The surface covered by the binder is a mixed patch: a strand and loop near the start of the target chain, a short run of small residues, and one end of a helix with the loop that follows it. It offers greasy spots, exposed backbone and several positive charges. The target is a RidA family protein from Alphaproteobacteria, and the binder is a 90-residue minibinder built from helices. Every structure and binding effect described here is inferred by computation; none has been measured.

Target sequence: MTLEHPYPRGLLHNAAFSQVVVASGARTIYTAGQVSVDESGATIGVGDLAEQTAQAMRNIGLALAAAGASYSDIVKITTYVVNYEPEHRAIVGKARAPFFAKKIPPASTLIGVTALAMPEWLVEIEAVAVID
Starting binder sequence: RSYYDQLSAGDLDELADMIILQYGEELFNKLLKVAVRKNPKAKNENDGYRAAFRLFQEFQRDDYERTKDSDKPRDIEDKAKGLKEFLKRQ

In the starting model, binder helix 2 lies along target Ala15, Ala16, Ala90, Gly93, Lys94, Ala97 and Pro98, with Asp11 paired to Arg89 and Asp17 to Lys94. Helix 4 covers the loop from Pro6 to Asn14, and its Glu65 pairs with Arg9. Helix 5 places Ile76 and Lys79 by target Lys102, Lys103 and Ile104. Each round tests one or more replacements on the template, meaning the best design so far.

Round 1 concerns Gln22 on binder helix 2. Its side chain hydrogen-bonds to the backbone of target Ala15 and rests against Pro105. Before I put Q22R on the order sheet, tell me: does it hurt binding to the target?

Result: Yes, predicted binding suffers, and the template stays as it is. Arg22 keeps the bond to Ala15's backbone, adds one to Lys103's and touches Lys103 as well as Pro105, while Leu15, Met18 and Leu21 each lose a contact. A likely reason is that a positive charge is unwelcome beside the target's lysines.

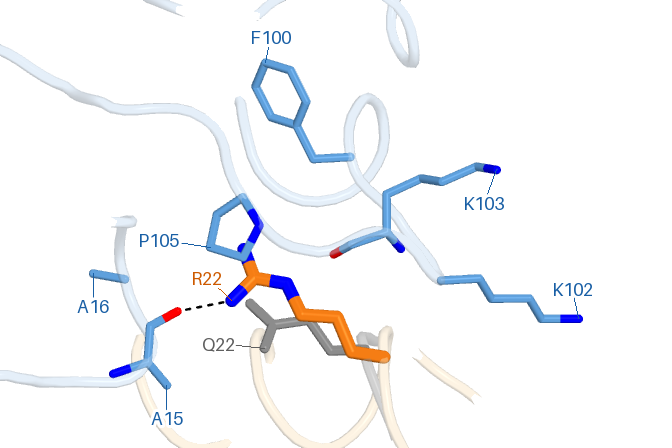
Q22R near target Ala15, Lys102, Lys103 and Pro105, with the old side chain in gray, the new one in orange and the target's residues in blue. Only one of the repeated predictions is pictured each time, with dashes for its possible hydrogen bonds; the text follows the consensus of the predictions, so the two can differ.

Round 2 moves to Lys79 on binder helix 5, which lies against target Ile104. Does K79R improve complementarity at the interface with the target?

Result: No, predicted binding is essentially unchanged, and the template stands. Arg79 rests on Ile104 just as the lysine did. Both side chains are long and positively charged, which probably explains the tie.

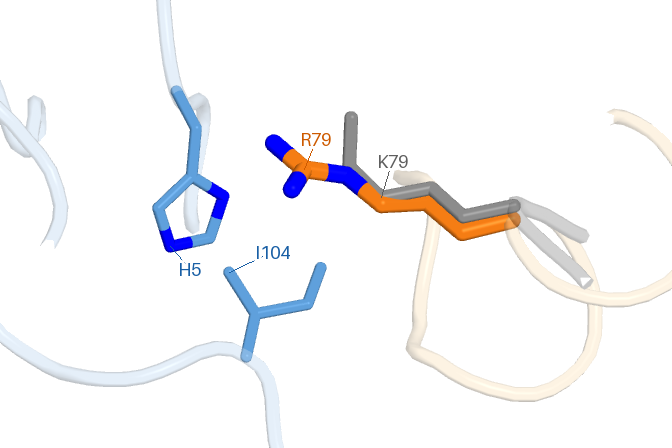
K79R on binder helix 5, near target His5 and Ile104.

Round 3 takes Gly10, at the start of binder helix 2, where it only grazes target Ala90. Should G10D go into the affinity-maturation round?

Result: Optional; predicted binding seems unaffected, and the template keeps its glycine. Asp10 makes only slight contact with Ala90 and Lys94. Tyr3 loses its hydrogen bond to Asn14, and Leu21 its contact with Pro98. The new acid probably sits too far out on the rim to matter much.

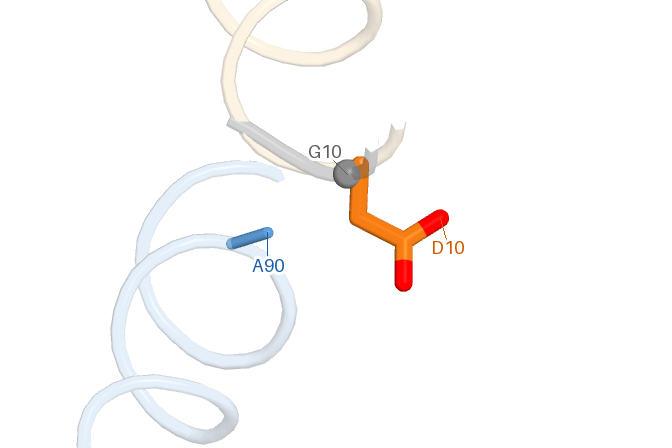
G10D at the edge of the interface, near target Ala90.

Round 4 looks at Glu14 on binder helix 2, which lies against target Ala90, Gly93 and Lys94. Before I put E14Y on the order sheet, tell me: does it hurt binding to the target?

Result: No, it is predicted to help, and E14Y joins the template. Tyr14 keeps all three of those neighbors and reaches Ala16 too, though Pro73 lets go of Thr2. The likely gain is a broad aromatic ring covering small target residues that a slim acid covers less well.

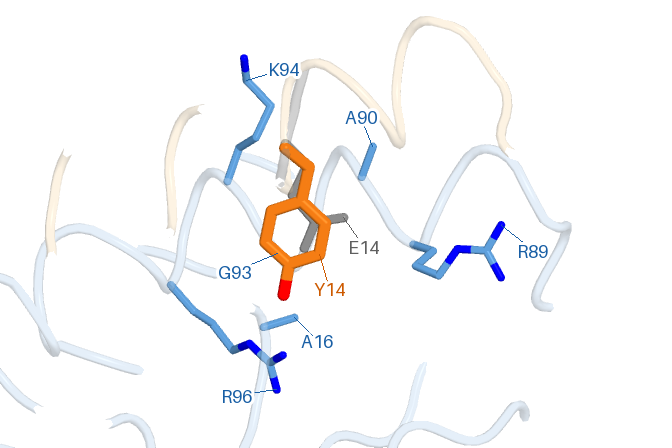
E14Y on binder helix 2, near target Ala16, Ala90, Gly93 and Lys94.

Round 5 combines four replacements: D11Y, Y14R, Q60H and K68Q. In the template, Asp11 forms a salt bridge with target Arg89, and Tyr14 covers Ala16, Ala90, Gly93 and Lys94. Gln60 touches Tyr7 and hydrogen-bonds to Asn14's backbone, while Lys68, in a loop, sits near the like-charged Arg9. Does this set improve complementarity at the interface with the target?

Result: No, predicted binding worsens, and none of the four is kept. The binder settles in a different place: Tyr11 and Arg14 now meet target residues around Met118 to Glu120, His60 moves to the region of Val46 to Asp48, and the backbone of residue 68 bonds to Lys94. Losing both the Asp11 charge pair and the Tyr14 ring may loosen the original fit, but the set doesn't show which replacement is to blame.

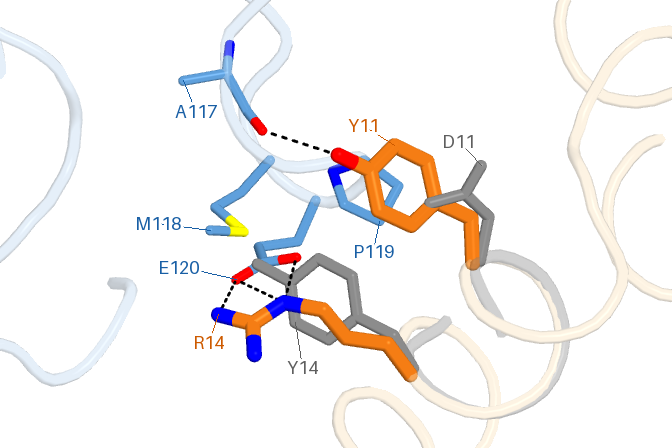
Y14R and D11Y, with the old binder laid onto the new pose, near target Ala117, Met118, Pro119 and Glu120.

Round 6 returns to Gln22, now with Tyr14 nearby in the template. Gln22 still bonds to Ala15's backbone and touches Pro105. Should Q22R go into the affinity-maturation round?

Result: No; it is again predicted to undermine binding, and Gln22 stays. Arg22 bonds to the backbone of Ala15 and Lys103 and lies along Lys102, Lys103 and Pro105, while Ile76 loses its contacts with Lys103 and Ile104. Crowding positive charges together remains the likeliest fault.

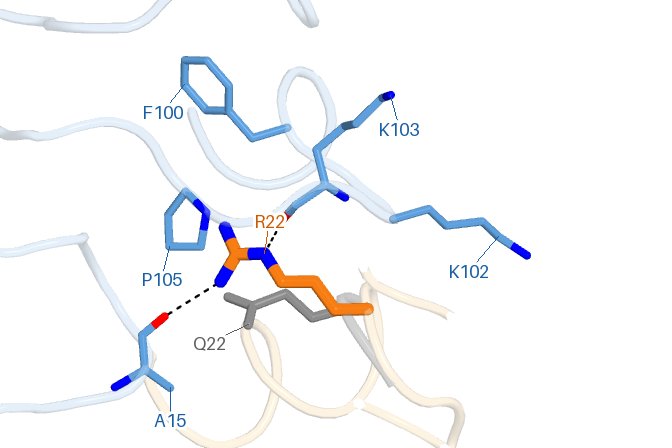
Q22R in the template carrying Tyr14, near target Ala15, Lys102, Lys103 and Pro105.

Round 7 tests Glu65 on binder helix 4, which forms a salt bridge with target Arg9. Before I put E65D on the order sheet, tell me: does it hurt binding to the target?

Result: No, it's predicted to be essentially neutral, and the template keeps Glu65. Asp65 still pairs with Arg9, while Arg61 gains a contact with Arg9 and Pro73 one with Thr2. The retained negative charge probably matters more than the length of the side chain.

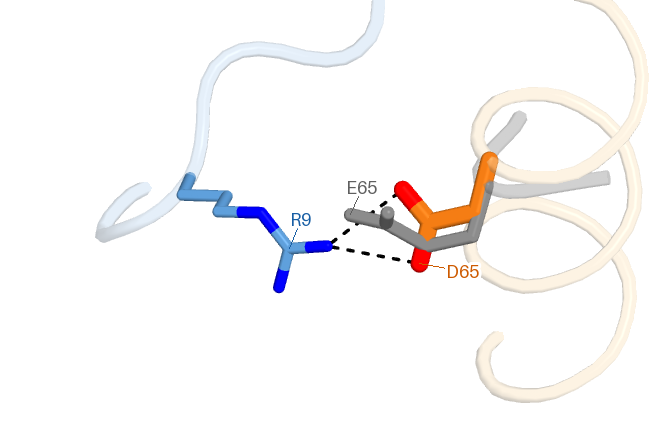
E65D on binder helix 4, facing target Arg9.

Round 8 brings Q57M, K68M, P73L and I76L together. Gln57 hydrogen-bonds to His13's backbone and touches His13, Lys68 sits near Arg9, Pro73 touches Glu4, and Ile76 lies over Lys102, Lys103 and Ile104. Does this set improve complementarity at the interface with the target?

Result: No, predicted binding worsens, and the template is unchanged. Met57 has only fleeting contact with Tyr7 and His13, Met68 finds no lasting partner, Leu73 shifts to Thr2, and Leu76 holds the same neighbors as the isoleucine. Gln60 also loses its bond to Asn14's backbone. Trading a polar side chain for methionine at 57 may cost a hydrogen bond, though the four effects can't be separated.

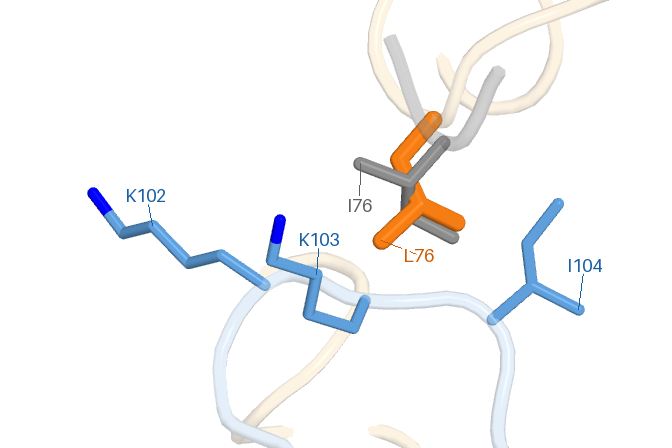
I76L on binder helix 5, near target Lys102, Lys103 and Ile104.

Round 9 groups Q22Y, R61F, K68Y and I76E. Gln22 bonds to Ala15's backbone and touches Pro105; Arg61 lies on Tyr7 near the like-charged Arg9; Lys68 is also near Arg9; Ile76 covers Lys102, Lys103 and Ile104. Should this set go into the affinity-maturation round?

Result: No; it is predicted to undermine binding, and nothing carries forward. Tyr22 spreads over Lys102 to Pro105 and bonds to Lys103's backbone, and Phe61 touches Tyr7, Pro8, Arg9 and His13. Tyr68 has no steady contact, however, and Glu76 keeps only Ile104. Elsewhere, Glu58 pairs with Arg9, but Leu21 loses its backbone bond with Lys102. The loss of greasy surface at 76 may contribute; the set can't prove it.

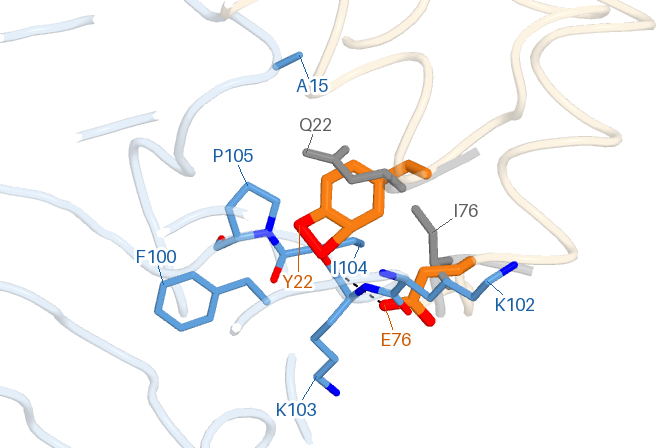
Q22Y and I76E, near target Ala15, Lys102, Lys103, Ile104 and Pro105.

Round 10 isolates Ile76, with its contacts to Lys102, Lys103 and Ile104. Before I put I76R on the order sheet, tell me: does it hurt binding to the target?

Result: Yes, predicted binding suffers, and Ile76 stays. Arg76 touches only Lys102. A charged side chain probably can't replace isoleucine's greasy contact here, least of all one with the same charge as the neighboring lysines.

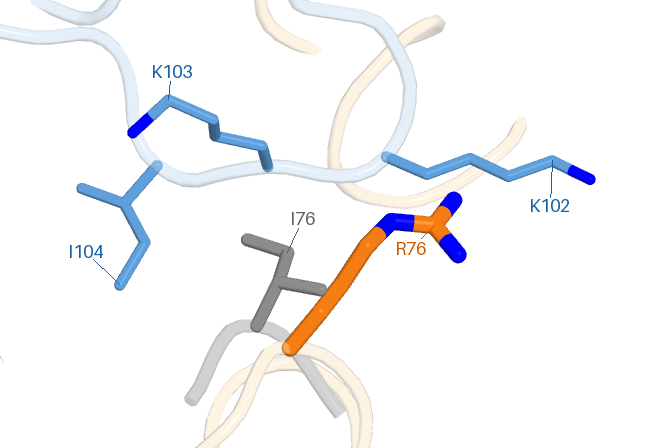
I76R on binder helix 5, near target Lys102, Lys103 and Ile104.

Round 11 combines D11R, D17Y, M18F and Q60T. Asp11 and Asp17 form salt bridges with Arg89 and Lys94. Met18 nestles among Ala15, Ala16, Ala97 and Pro105, and Gln60 touches Tyr7 and bonds to Asn14's backbone. Does this set improve complementarity at the interface with the target?

Result: No, binding is predicted to be far worse, and the template is unchanged. The model no longer settles on a trustworthy placement for the binder, so no new contacts can be read. Removing two acids that face positive target residues is a plausible cause, but the large loss belongs to the whole set.

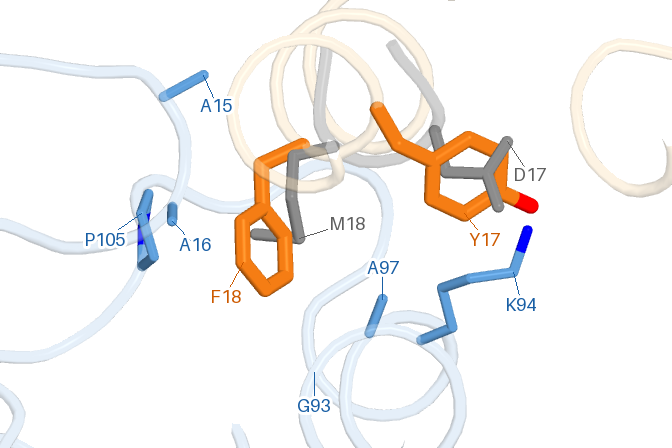
M18F and D17Y, with the variant laid onto the earlier design's pose, near target Ala15, Ala16, Lys94, Ala97 and Pro105.

Round 12 revisits Gly10, still just brushing Ala90, in the template that carries Tyr14. Should G10D go into the affinity-maturation round?

Result: Optional; predicted binding again seems unaffected, and Gly10 stays for now. Asp10 also just brushes Ala90. Pro73 gains Thr2, while Asp17 loses its salt bridge with Lys94. These small changes may offset each other.

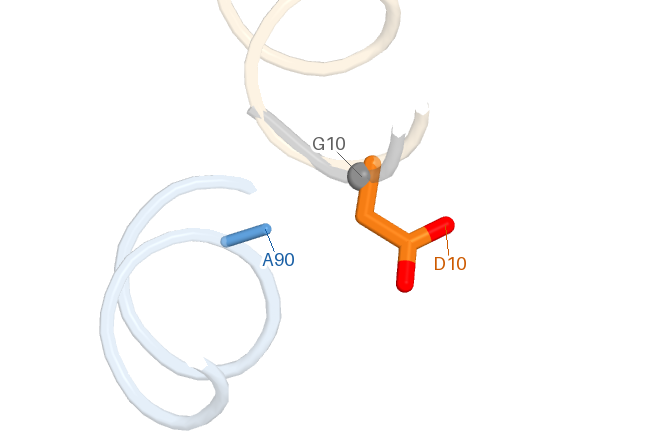
G10D in the template carrying Tyr14, near target Ala90.

Round 13 turns to Arg61 on binder helix 4, which lies against Tyr7 with the like-charged Arg9 close by. Before I put R61H on the order sheet, tell me: does it hurt binding to the target?

Result: No, it's predicted to be essentially neutral, and the template keeps Arg61. His61 still rests on Tyr7. That shared contact probably accounts for the similar outcome.

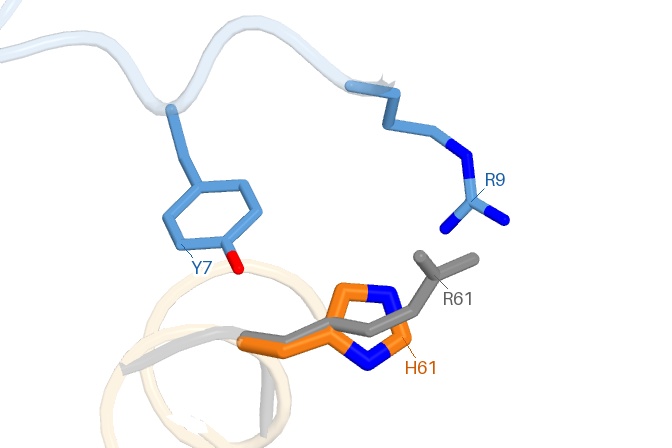
R61H on binder helix 4, near target Tyr7 and Arg9.

Round 14 examines Leu7, in the loop before binder helix 2, where it has only marginal contact with Arg89. Does L7G improve complementarity at the interface with the target?

Result: No, predicted binding worsens, and Leu7 stays. Gly7 has no steady target contact; Tyr4 gains Asn14, while Tyr3 loses its hydrogen bond there. The contacts explain little of this. Glycine may make the loop more flexible and so disturb its neighbors.

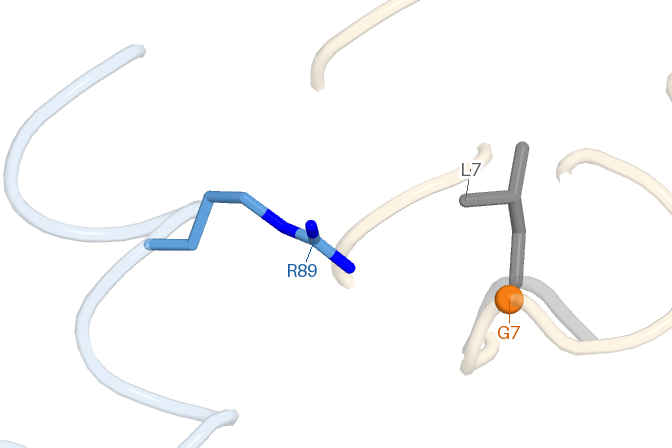
L7G in the loop before binder helix 2, near target Arg89.

Round 15 joins R1S, G10D, D17L and M18T. Arg1 has no steady target contact, and Gly10 barely meets Ala90. Asp17 forms a salt bridge with Lys94, and Met18 touches Ala15, Ala16, Ala97 and Pro105. Should this set go into the affinity-maturation round?

Result: Yes; it is predicted to boost binding, and all four replacements enter the template. Leu17 lies along Lys94 in place of the salt bridge, Thr18 keeps only Ala15, Asp10 has light contact with Ala90 and Lys94, and Ser1 touches nothing. Pro73 gains Thr2, while Leu15 and Gln22 each lose a contact. Since G10D alone was neutral, the gain probably needs D17L, M18T or a joint effect, but the contacts don't settle which.

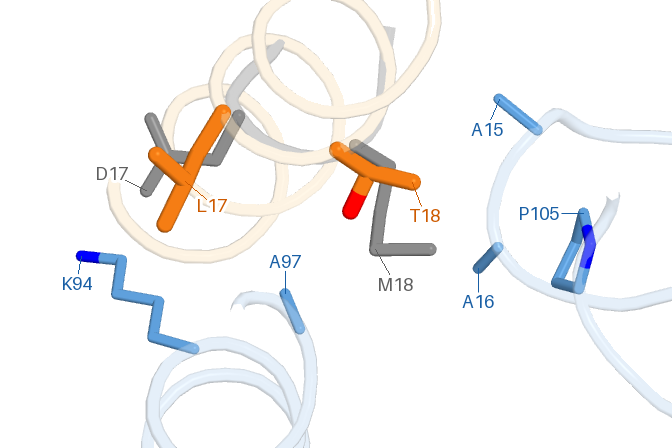
M18T and D17L on binder helix 2, near target Ala15, Ala16, Lys94, Ala97 and Pro105.

Round 16 applies L15Y, L21A, Q22S and Q60H to the new template. Leu15 only skims Asn14 and Ala16. Leu21 covers Ala97, Pro98 and Ala101 and shares a backbone bond with Lys102. Gln22 bonds to Ala15's backbone, and Gln60 touches Tyr7 and bonds to Asn14's backbone. Before I put this set on the order sheet, tell me: does it hurt binding to the target?

Result: Yes, predicted binding suffers, and the template holds. Tyr15 gains firmer contact with Asn14 and Ala16, but Ala21 keeps only Ala101 and the backbone bond. Ser22 switches to Lys103's backbone, and His60 keeps only Tyr7. Asp10 now pairs with Lys94 and Thr18 reaches Ala16, while Ile76 loses Ile104. Shrinking leucine to alanine probably uncovers greasy surface, though its share of the loss is unknown.

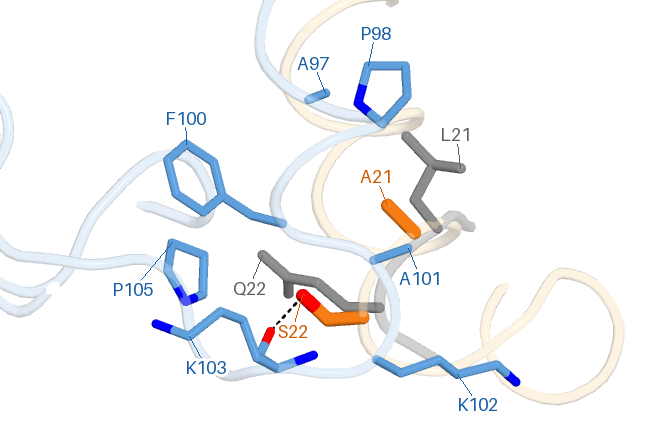
L21A and Q22S on binder helix 2, near target Ala97, Pro98, Ala101, Lys102 and Lys103.

Round 17 picks Tyr49 on binder helix 4, which has no steady contact with the target. Does Y49K improve complementarity at the interface with the target?

Result: No, predicted binding is unchanged, and Tyr49 stays. Lys49 doesn't touch the target either, so a neutral outcome is unsurprising.

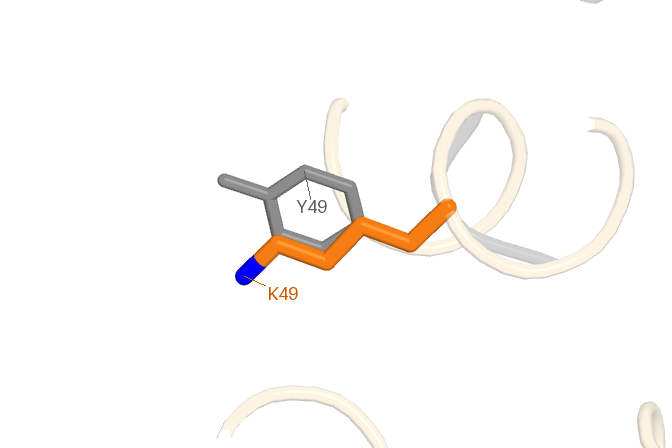
Y49K on binder helix 4, with no target residue close enough to be drawn.

Round 18 repeats a replacement at Lys79, which still lies on Ile104, in the updated template. Should K79R go into the affinity-maturation round?

Result: Optional; predicted binding seems unaffected, and Lys79 stays. Arg79 holds the same contact with Ile104, and the similar size and equal charge of the two side chains again offer a likely reason.

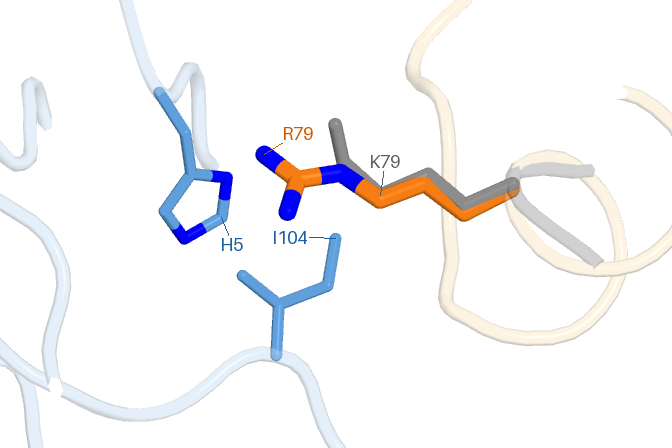
K79R in the updated template, near target His5 and Ile104.

The best design is the template from round 15, with R1S, G10D, E14Y, D17L and M18T. It is predicted to bind far better than the starting design.

Final binder sequence: SSYYDQLSADDLDYLALTIILQYGEELFNKLLKVAVRKNPKAKNENDGYRAAFRLFQEFQRDDYERTKDSDKPRDIEDKAKGLKEFLKRQ

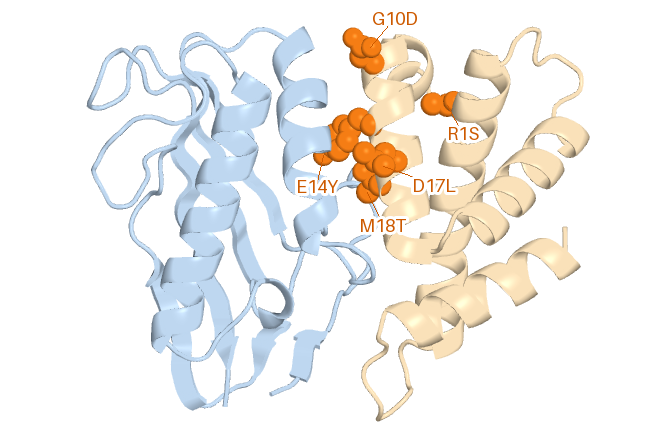
The whole final complex, with the target in pale blue, the binder in pale orange and the side chains that differ from the start as orange spheres.

What does this target want from a binder? The predictions favor a helix 2 that lies snugly over the small target residues. Position 14 carries the clearest lesson: tyrosine beats glutamate there, covering Ala16, Ala90, Gly93 and Lys94. Leucine at 21 covers Ala97, Pro98 and Ala101, and trimming it to alanine appears only in a losing set. Leucine at 17 and threonine at 18 belong to a winning set, so they are worth keeping together, without separate credit.

Near Lys102 and Lys103, the predictions favor a neutral, polar glutamine at 22 and a greasy isoleucine at 76. Arginine loses at both positions when tested alone, so avoid adding positive charge there. Tyrosine or serine at 22 and glutamate or leucine at 76 also appear in losing sets, but those sets don't isolate them.

Acids suit the target's arginines. Keep a negative charge at 65 to meet Arg9, where aspartate and glutamate do equally well. Keep Asp11 facing Arg89 too, with more caution, because its replacements were tested only in sets. The same caution applies to Gln60, which touches Tyr7 and bonds to Asn14's backbone: histidine and threonine there were tried only in losing company.

Leave Leu7 alone, since glycine does worse there even though the leucine hardly meets the target. Positions 10, 49, 61 and 79 tolerate the single replacements tried, which leaves room to adjust other properties. Finally, more contact does not guarantee a better prediction: Arg22 gains neighbors and still loses. The kind of side chain matters as much as its reach.